The target is the tail assembly chaperone of Rhodococcus rhodnii.

Target sequence: MAFRITPAFEADTIDIEIPLPGGKSITLELPQLGFVDPKIARAVDDWQTARFQEVQKTRDDLNKKRQPIIESDPAVTYPSPLDLMDRMLEHLDADAAVVVAGLSFREREQIWKHWNDESKVDAAKSSASSDSSTDEE

Starting nanobody, numbered sequentially along the chain: EVQLQESGGGLVQAGGSLRLSCAASGRTYSINAMGWFRQAPGKEREFVAEIFLIFGSTYYADSVKGRFTISRDNAKNTVYLQMNSLKPEDTAVYYCAAGNGVYMNPEYWGQGTQVTVSS

Computed backbone of the complex, before any changes:
Amino acid sequence: MAFRITPAFEADTIDIEIPLPGGKSITLELPQLGFVDPKIARAVDDWQTARFQEVQKTRDDLNKKRQPIIESDPAVTYPSPLDLMDRMLEHLDADAAVVVAGLSFREREQIWKHWNDESKVDAAKSSASSDSSTDEE
Amino acid sequence: EVQLQESGGGLVQAGGSLRLSCAASGRTYSINAMGWFRQAPGKEREFVAEIFLIFGSTYYADSVKGRFTISRDNAKNTVYLQMNSLKPEDTAVYYCAAGNGVYMNPEYWGQGTQVTVSS
């Protein structure tokens, strides 16, 4: 008796509506994070690794020159989950990526939170999923 | 805020195995990596292993490569450290850490769990 995997084409997508000015909206149809195309996953992971190294080098160079690190400067900012979200969207839906990149931090955070949370539910939807996670502290 | 809870520490004989767990709660979407550090008495806390949570890339300190394996269960917001071929020099308090890259930028820490390897 063989164990059957859940293929990506049977996994539910995660649909996210983004309201826009003028009563318009777009809808993202996203794969669960675990079902993202491996080529996309590798490209984003390679980007993250290179970006960490680049930021570390810039910070090290500033310290050697005894210059201050200004934490709001993009050149010294480590990649965040929202930065990874942006890179993933560029691969998944380039037009949607442009829209999302223009949203405020709180709007982008809501998208990421939902994508992240829904990707942790079973690929075939758990009937017993409960909200045991909290955003405390 | 993210809270981390370790478990699985204990006493084990050299050559044995132990599995540590770290469960994350709170704003877990705000971190992209989890991992482990350890601190032996009188020594500085040192990096052991990390896993990036979205796609699962792993990194290890040279001293544990081939013996330790970090893995994740994203549905449970939990990472594991499987420690095989344990040596007395692995004796330490093991701390779970989380952040945007754990090796370079740990932001959150657990309380620690003791691992003791007897000869």

All structures and outcomes here are model predictions, not experimental measurements.

Q: Is predicted binding gained or reduced when the binder takes Y to V at position 29, F to N at 52, F to W at 55 and S to D at 57?

A: Reduced, so the starting design remains the parent, on which the next trial builds. Its Y29 lies against target E109, W112, K113 and N116, and its S57 hydrogen-bonds to target D45. Valine may cover too little surface, and aspartate may repel D45, but the variant has no reliable pose to confirm either idea.

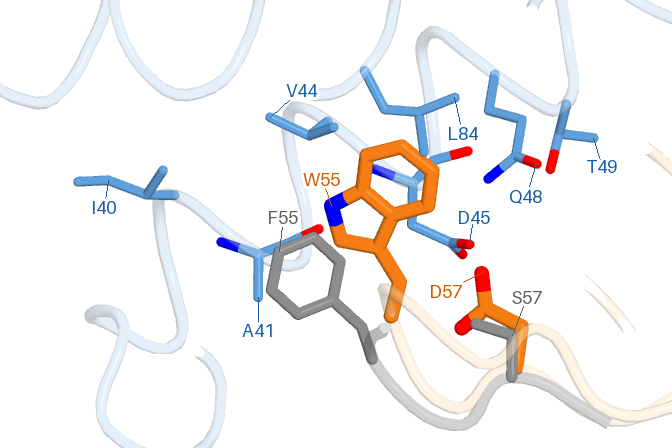
F to W at position 55 and S to D at 57, overlaid on the parent's pose near target A41, V44 and D45, with old side chains gray, new ones orange and target residues blue. These views use one predicted model apiece and draw its polar contacts as dashes; the discussion ignores those that don't recur across predictions.

Q: Suppose we try G to A at position 26, T to Q at 28, Y to F at 29 and F to Y at 55. Is that an upgrade?

A: No, a predicted downgrade. In the parent, T28 hydrogen-bonds to target K120, and F55 rests on the nonpolar target residues V36, A41, V44 and M88. The variant cannot be placed with confidence, and no single substitution can take the blame.

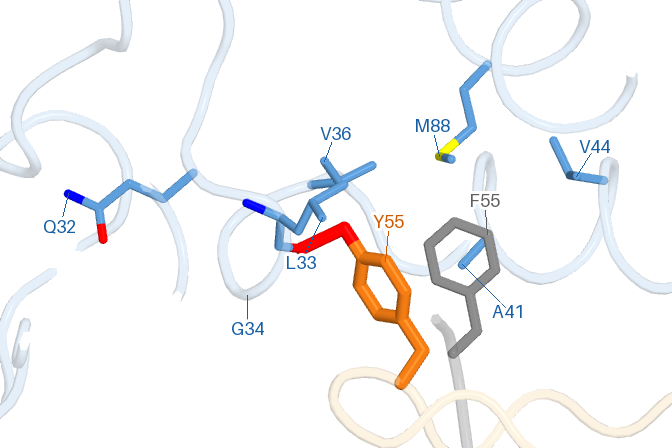
F to Y at position 55, beside target V36, A41, V44 and M88.

Q: Does M to Y at position 104 make this a weaker binder?

A: Not weaker; predicted to be far stronger, in fact. In CDR3, methionine touches target F52, whereas tyrosine also reaches target Q56 and Y78. Its broad ring plausibly fits these aromatic neighbours better. Binder N32 also gains contact with target P81, and binder N100 a hydrogen bond to the backbone of target P79. This variant becomes the parent.

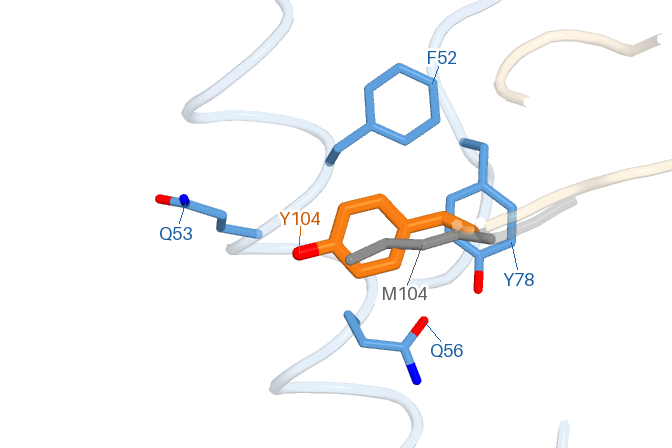
M to Y at position 104, with target F52, Q53, Q56 and Y78.

Q: Is binding gained or reduced with Y to L at position 29?

A: Greatly reduced, the model predicts. This CDR1 tyrosine lies along the target helix from E109 to N116 and makes a backbone hydrogen bond with W112. Leucine gives no dependable pose, suggesting that being hydrophobic is not enough here.

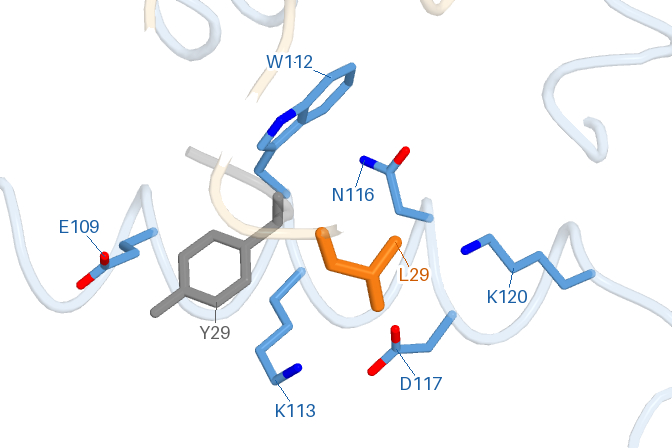
Y to L at position 29, facing target E109, W112, K113 and N116.

Q: Suppose someone swaps F to Y at position 52 of the binder. Would that be an upgrade?

A: No, more of a wash in predicted binding. Either ring in CDR2 sits against target Q48 and the target's own F52, and the hydroxyl finds no new partner. The parent keeps phenylalanine.

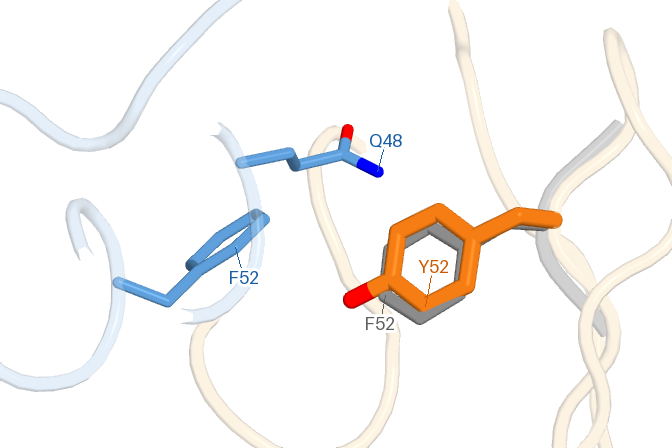
F to Y at binder position 52, next to target Q48 and F52.

Q: Might S to T at position 30, I to F at 54, Y to L at 59 and Y to H at 104 weaken the binder?

A: Yes, it is predicted to be much weaker. H104 keeps target F52 but loses Q56 and Y78, and binder N100 lets go of target P79, so the earlier gains are undone, which may explain the drop. F54 trades target L84 and M88 for L33 and N116, L59 loses a glancing contact, and T30 stays peripheral.

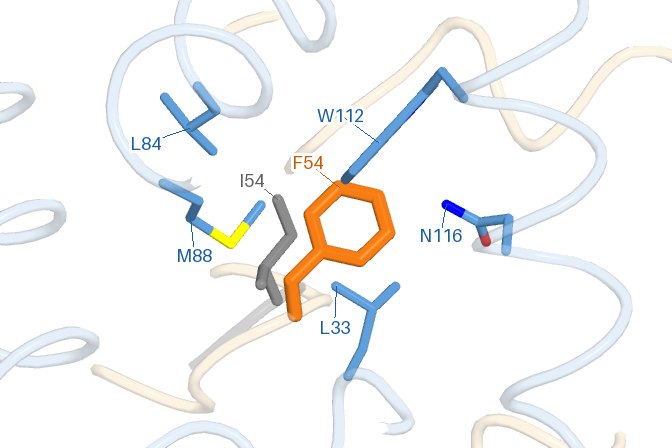
I to F at position 54, among target L33, L84, M88, W112 and N116.

Q: Do we gain or lose binding with S to R at position 30, N to S at 32, N to H at 100 and Y to F at 104?

A: We lose a great deal, by prediction. The parent's N32 hydrogen-bonds to target Q48, and its N100 to the backbone of target P79. Replacing both amides may disrupt those bonds, though without a trustworthy pose the cause stays open.

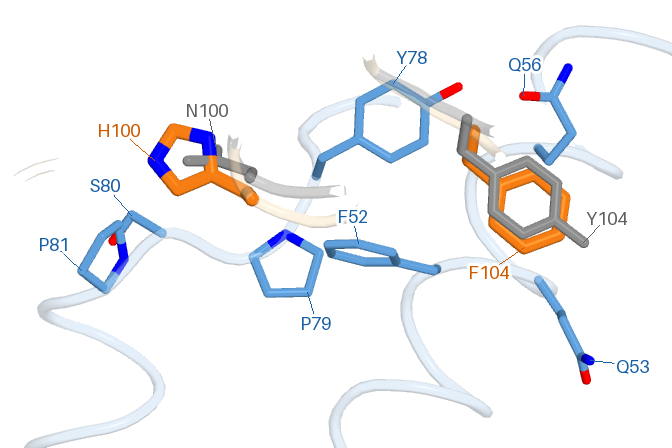
N to H at position 100 and Y to F at 104, near target F52, Q56, Y78 and P79.

Q: Would G to M at position 101 be an upgrade?

A: No, a computed downgrade. Glycine only grazes target F52, while methionine presses against target T49 and F52, and some contacts appear elsewhere. But binder F52 loses target Q48 and F52, and binder N32 loses target P81. The long side chain may win its place at its neighbours' expense.

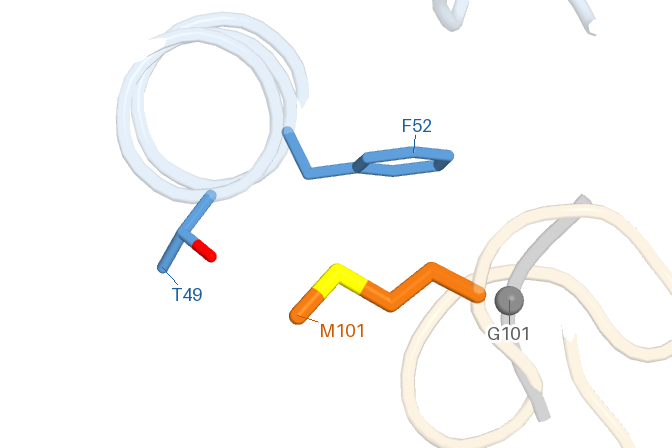
G to M at position 101, beside target T49 and F52.

Q: Is the binder weaker with S to Q at position 30, I to R at 31, N to L at 32 and F to V at 55?

A: Yes, far weaker in the model. The parent's S30 and I31 merely brush target P81, but its N32 hydrogen-bonds to target Q48, which a leucine side chain cannot do. Valine also offers less surface than F55. No convincing pose emerges, and these effects cannot be separated.

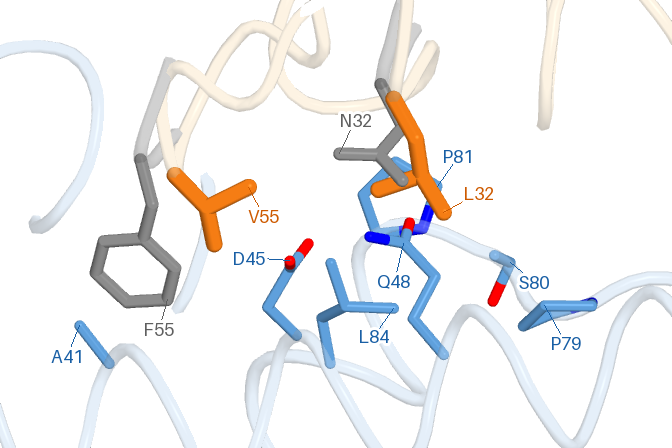
F to V at position 55 and N to L at 32, overlaid on the parent's pose near target A41, D45, Q48 and P81.

Q: Is binding gained or reduced with F to W at position 55 alone?

A: Predicted binding is sharply reduced. Tryptophan keeps target V36, A41 and M88 but exchanges V44 for the charged D45, while binder F52 parts from target F52. The larger ring probably fits this nonpolar patch poorly.

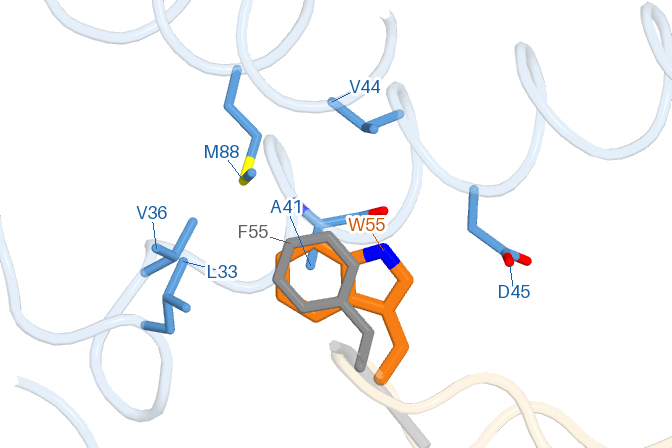
F to W at position 55, with target V36, A41, V44, D45 and M88.

Q: Suppose we make Y to Q at position 29. Is that an upgrade?

A: No, a large predicted downgrade, with no settled pose. Glutamine can form hydrogen bonds but, like leucine, lacks the flat ring that tyrosine lays against target W112 and its neighbours. Polarity alone seems no substitute either.

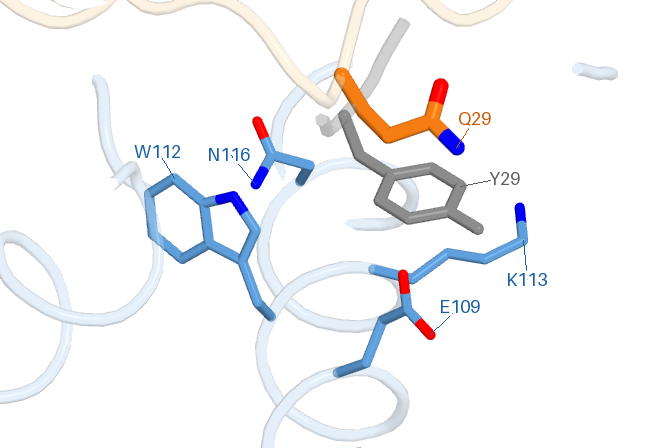
Y to Q at position 29, facing target E109, W112, K113 and N116.

Q: Can you tell whether I to T at position 54 makes a weaker binder?

A: Not weaker, just about equivalent in the prediction. Isoleucine touches target L84, M88 and W112; the smaller threonine keeps only L84, and binder N32 loses target P81. The contacts do not explain why this costs so little. The parent retains isoleucine.

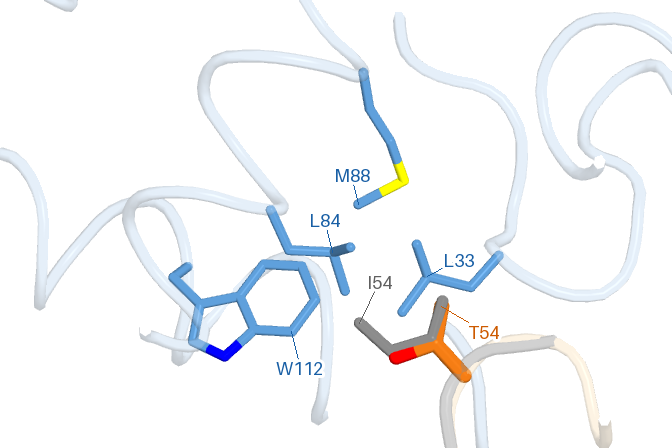
I to T at position 54, among target L33, L84, M88 and W112.

Q: Is binding gained or reduced with F to Y at position 55 by itself?

A: Greatly reduced, as modelled. The only addition is a hydroxyl, which may be costly to bury where phenylalanine meets target V36, A41, V44 and M88. That is an inference, since the variant's placement is uncertain.

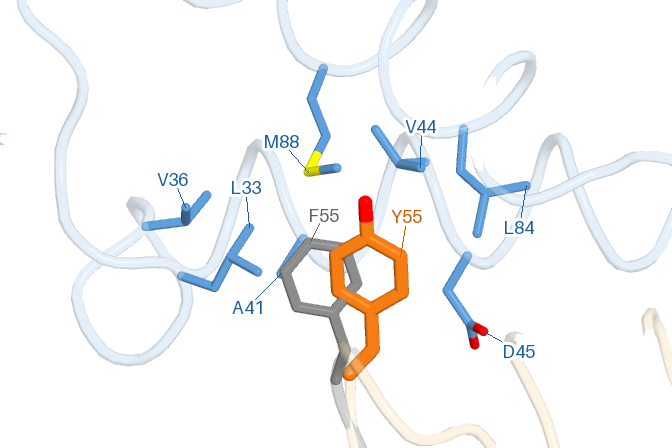
F to Y at position 55, overlaid on the parent's pose beside target V36, A41, V44 and M88.

Q: Take Y to H at position 29, F to A at 52, N to I at 100 and N to F at 105. Would they upgrade the binder?

A: No, the prediction is a steep downgrade. All the replaced residues touch the target, including N105 against target Y78, and the variant finds no credible pose. Losing Y29 is a reasonable suspect, given the single substitutions there, but this trial does not isolate it.

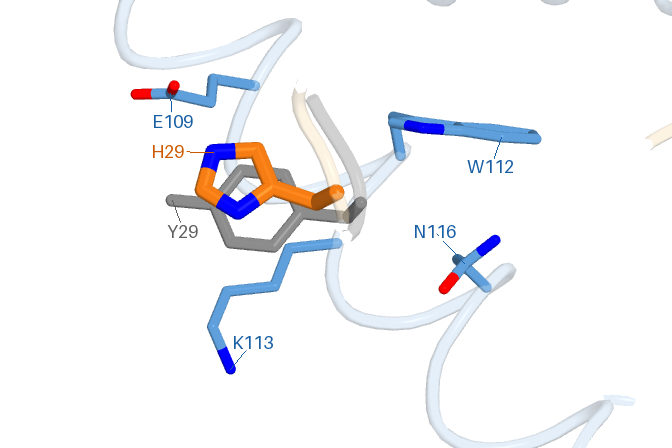
Y to H at position 29, overlaid on the parent's pose by target E109, W112, K113 and N116.

Q: Do F to R at position 52 and N to H at 105 make the binder weaker?

A: Not weaker; stronger, in fact, according to the model. Binder position 52 gives up ring packing on target Q48 and F52 for a salt bridge with D45 and a hydrogen bond to T49, while H105 keeps the contact with target Y78. The pose shifts: binder Y59 now hydrogen-bonds to target D45, and binder N32 leaves target Q48 and P81 for L84. Charge pairing is an attractive explanation, although neither substitution is tested alone. Both pass into the new parent.

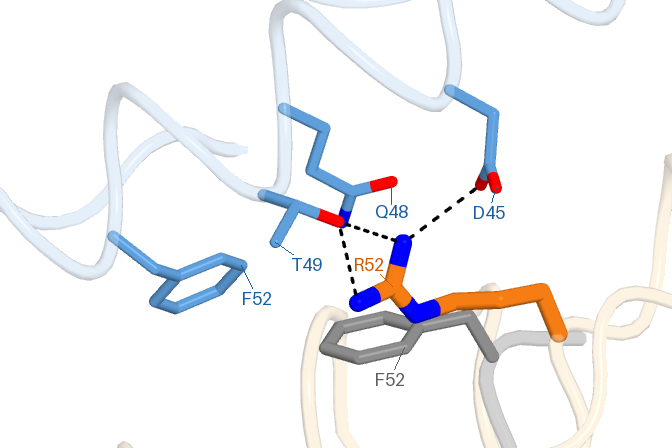
F to R at binder position 52, with target D45, Q48, T49 and F52.

Q: Is binding gained or reduced with N to I at position 100 and Y to P at 104?

A: Much reduced, in the prediction. Isoleucine adds nonpolar contacts but forfeits asparagine's side-chain hydrogen bonds to target Q48 and the backbone of P79 and S80. Proline keeps target Q56, loses F52 and Q53, and may constrain the loop. The binder shifts, and new hydrogen bonds elsewhere apparently fail to compensate.

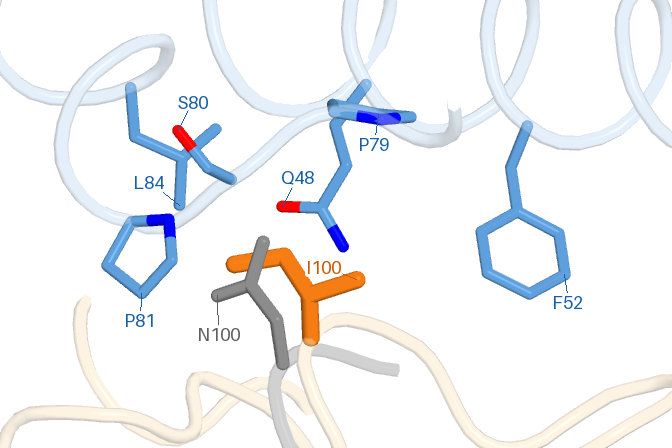
N to I at position 100, near target Q48, F52, P79, S80, P81 and L84.

Q: Suppose we combine F to V at position 55, N to Q at 100, G to N at 101 and Y to I at 104. Is that an upgrade?

A: Yes, a predicted upgrade, and all are kept. In a shifted pose, V55 meets target A41, R42 and D45, leaving V44 and M88. Q100 preserves a hydrogen bond to target Q48 and lies against F52 and P81. N101 and H105 also settle on target F52, and I104 covers target F52, Q53 and Q56 as tyrosine does in the parent. Closer packing around target F52 may outweigh the lost hydrogen bonds from binder S57 and Y59 to target D45, but the credit belongs to the whole set.

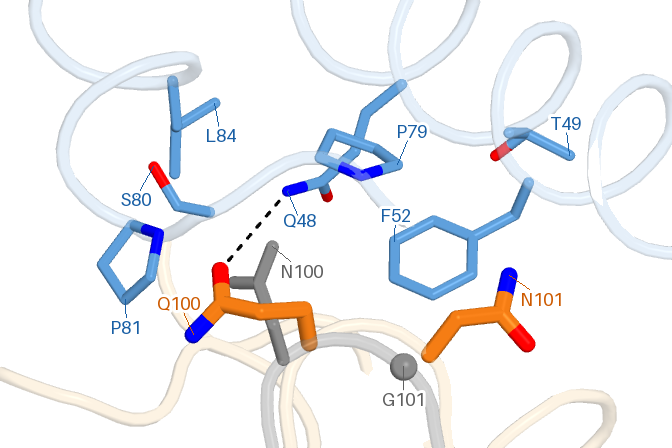
N to Q at position 100 and G to N at 101, with target Q48, T49, F52 and P81.

That variant is the best overall, predicted to bind far better than the start, with a confidently modelled interface.

Final sequence: EVQLQESGGGLVQAGGSLRLSCAASGRTYSINAMGWFRQAPGKEREFVAEIRLIVGSTYYADSVKGRFTISRDNAKNTVYLQMNSLKPEDTAVYYCAAGQNVYIHPEYWGQGTQVTVSS

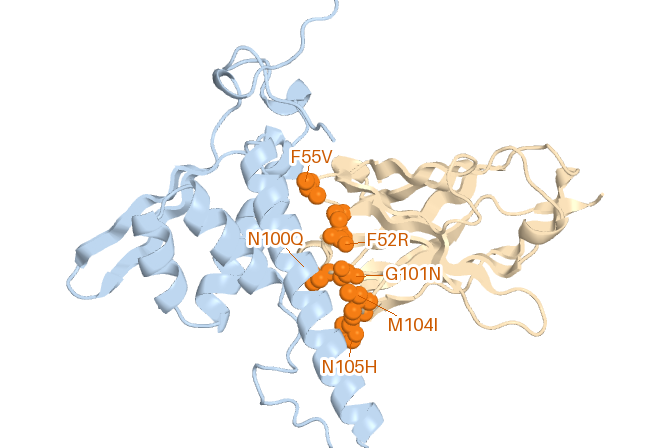
The final complex, with the target pale blue, the binder pale orange and side chains that differ from the start as orange spheres.

So what does this target want from a binder? In CDR1, the predictions favor tyrosine at position 29, against the target helix bearing W112. Nearby, binder R27 pairs with target E109, and framework N77 hydrogen-bonds to target K120, though neither is varied. In CDR2, they favor arginine at 52, facing target D45 and T49, introduced together with histidine at 105. Position 54 tolerates isoleucine or threonine. Position 55 suits phenylalanine, or valine alongside the final CDR3; valine also appears in a losing combination, so context may matter.

In CDR3, the predictions favor an amide at 100 that can hydrogen-bond to the target, and side chains gathered around target F52, including tyrosine or, in the final combination, isoleucine at 104 with asparagine at 101. They argue directly against leucine or glutamine at 29, tyrosine or tryptophan at 55, and methionine at 101. Isoleucine at 100 and histidine or proline at 104 also look unfavorable, though that evidence comes only from combined substitutions.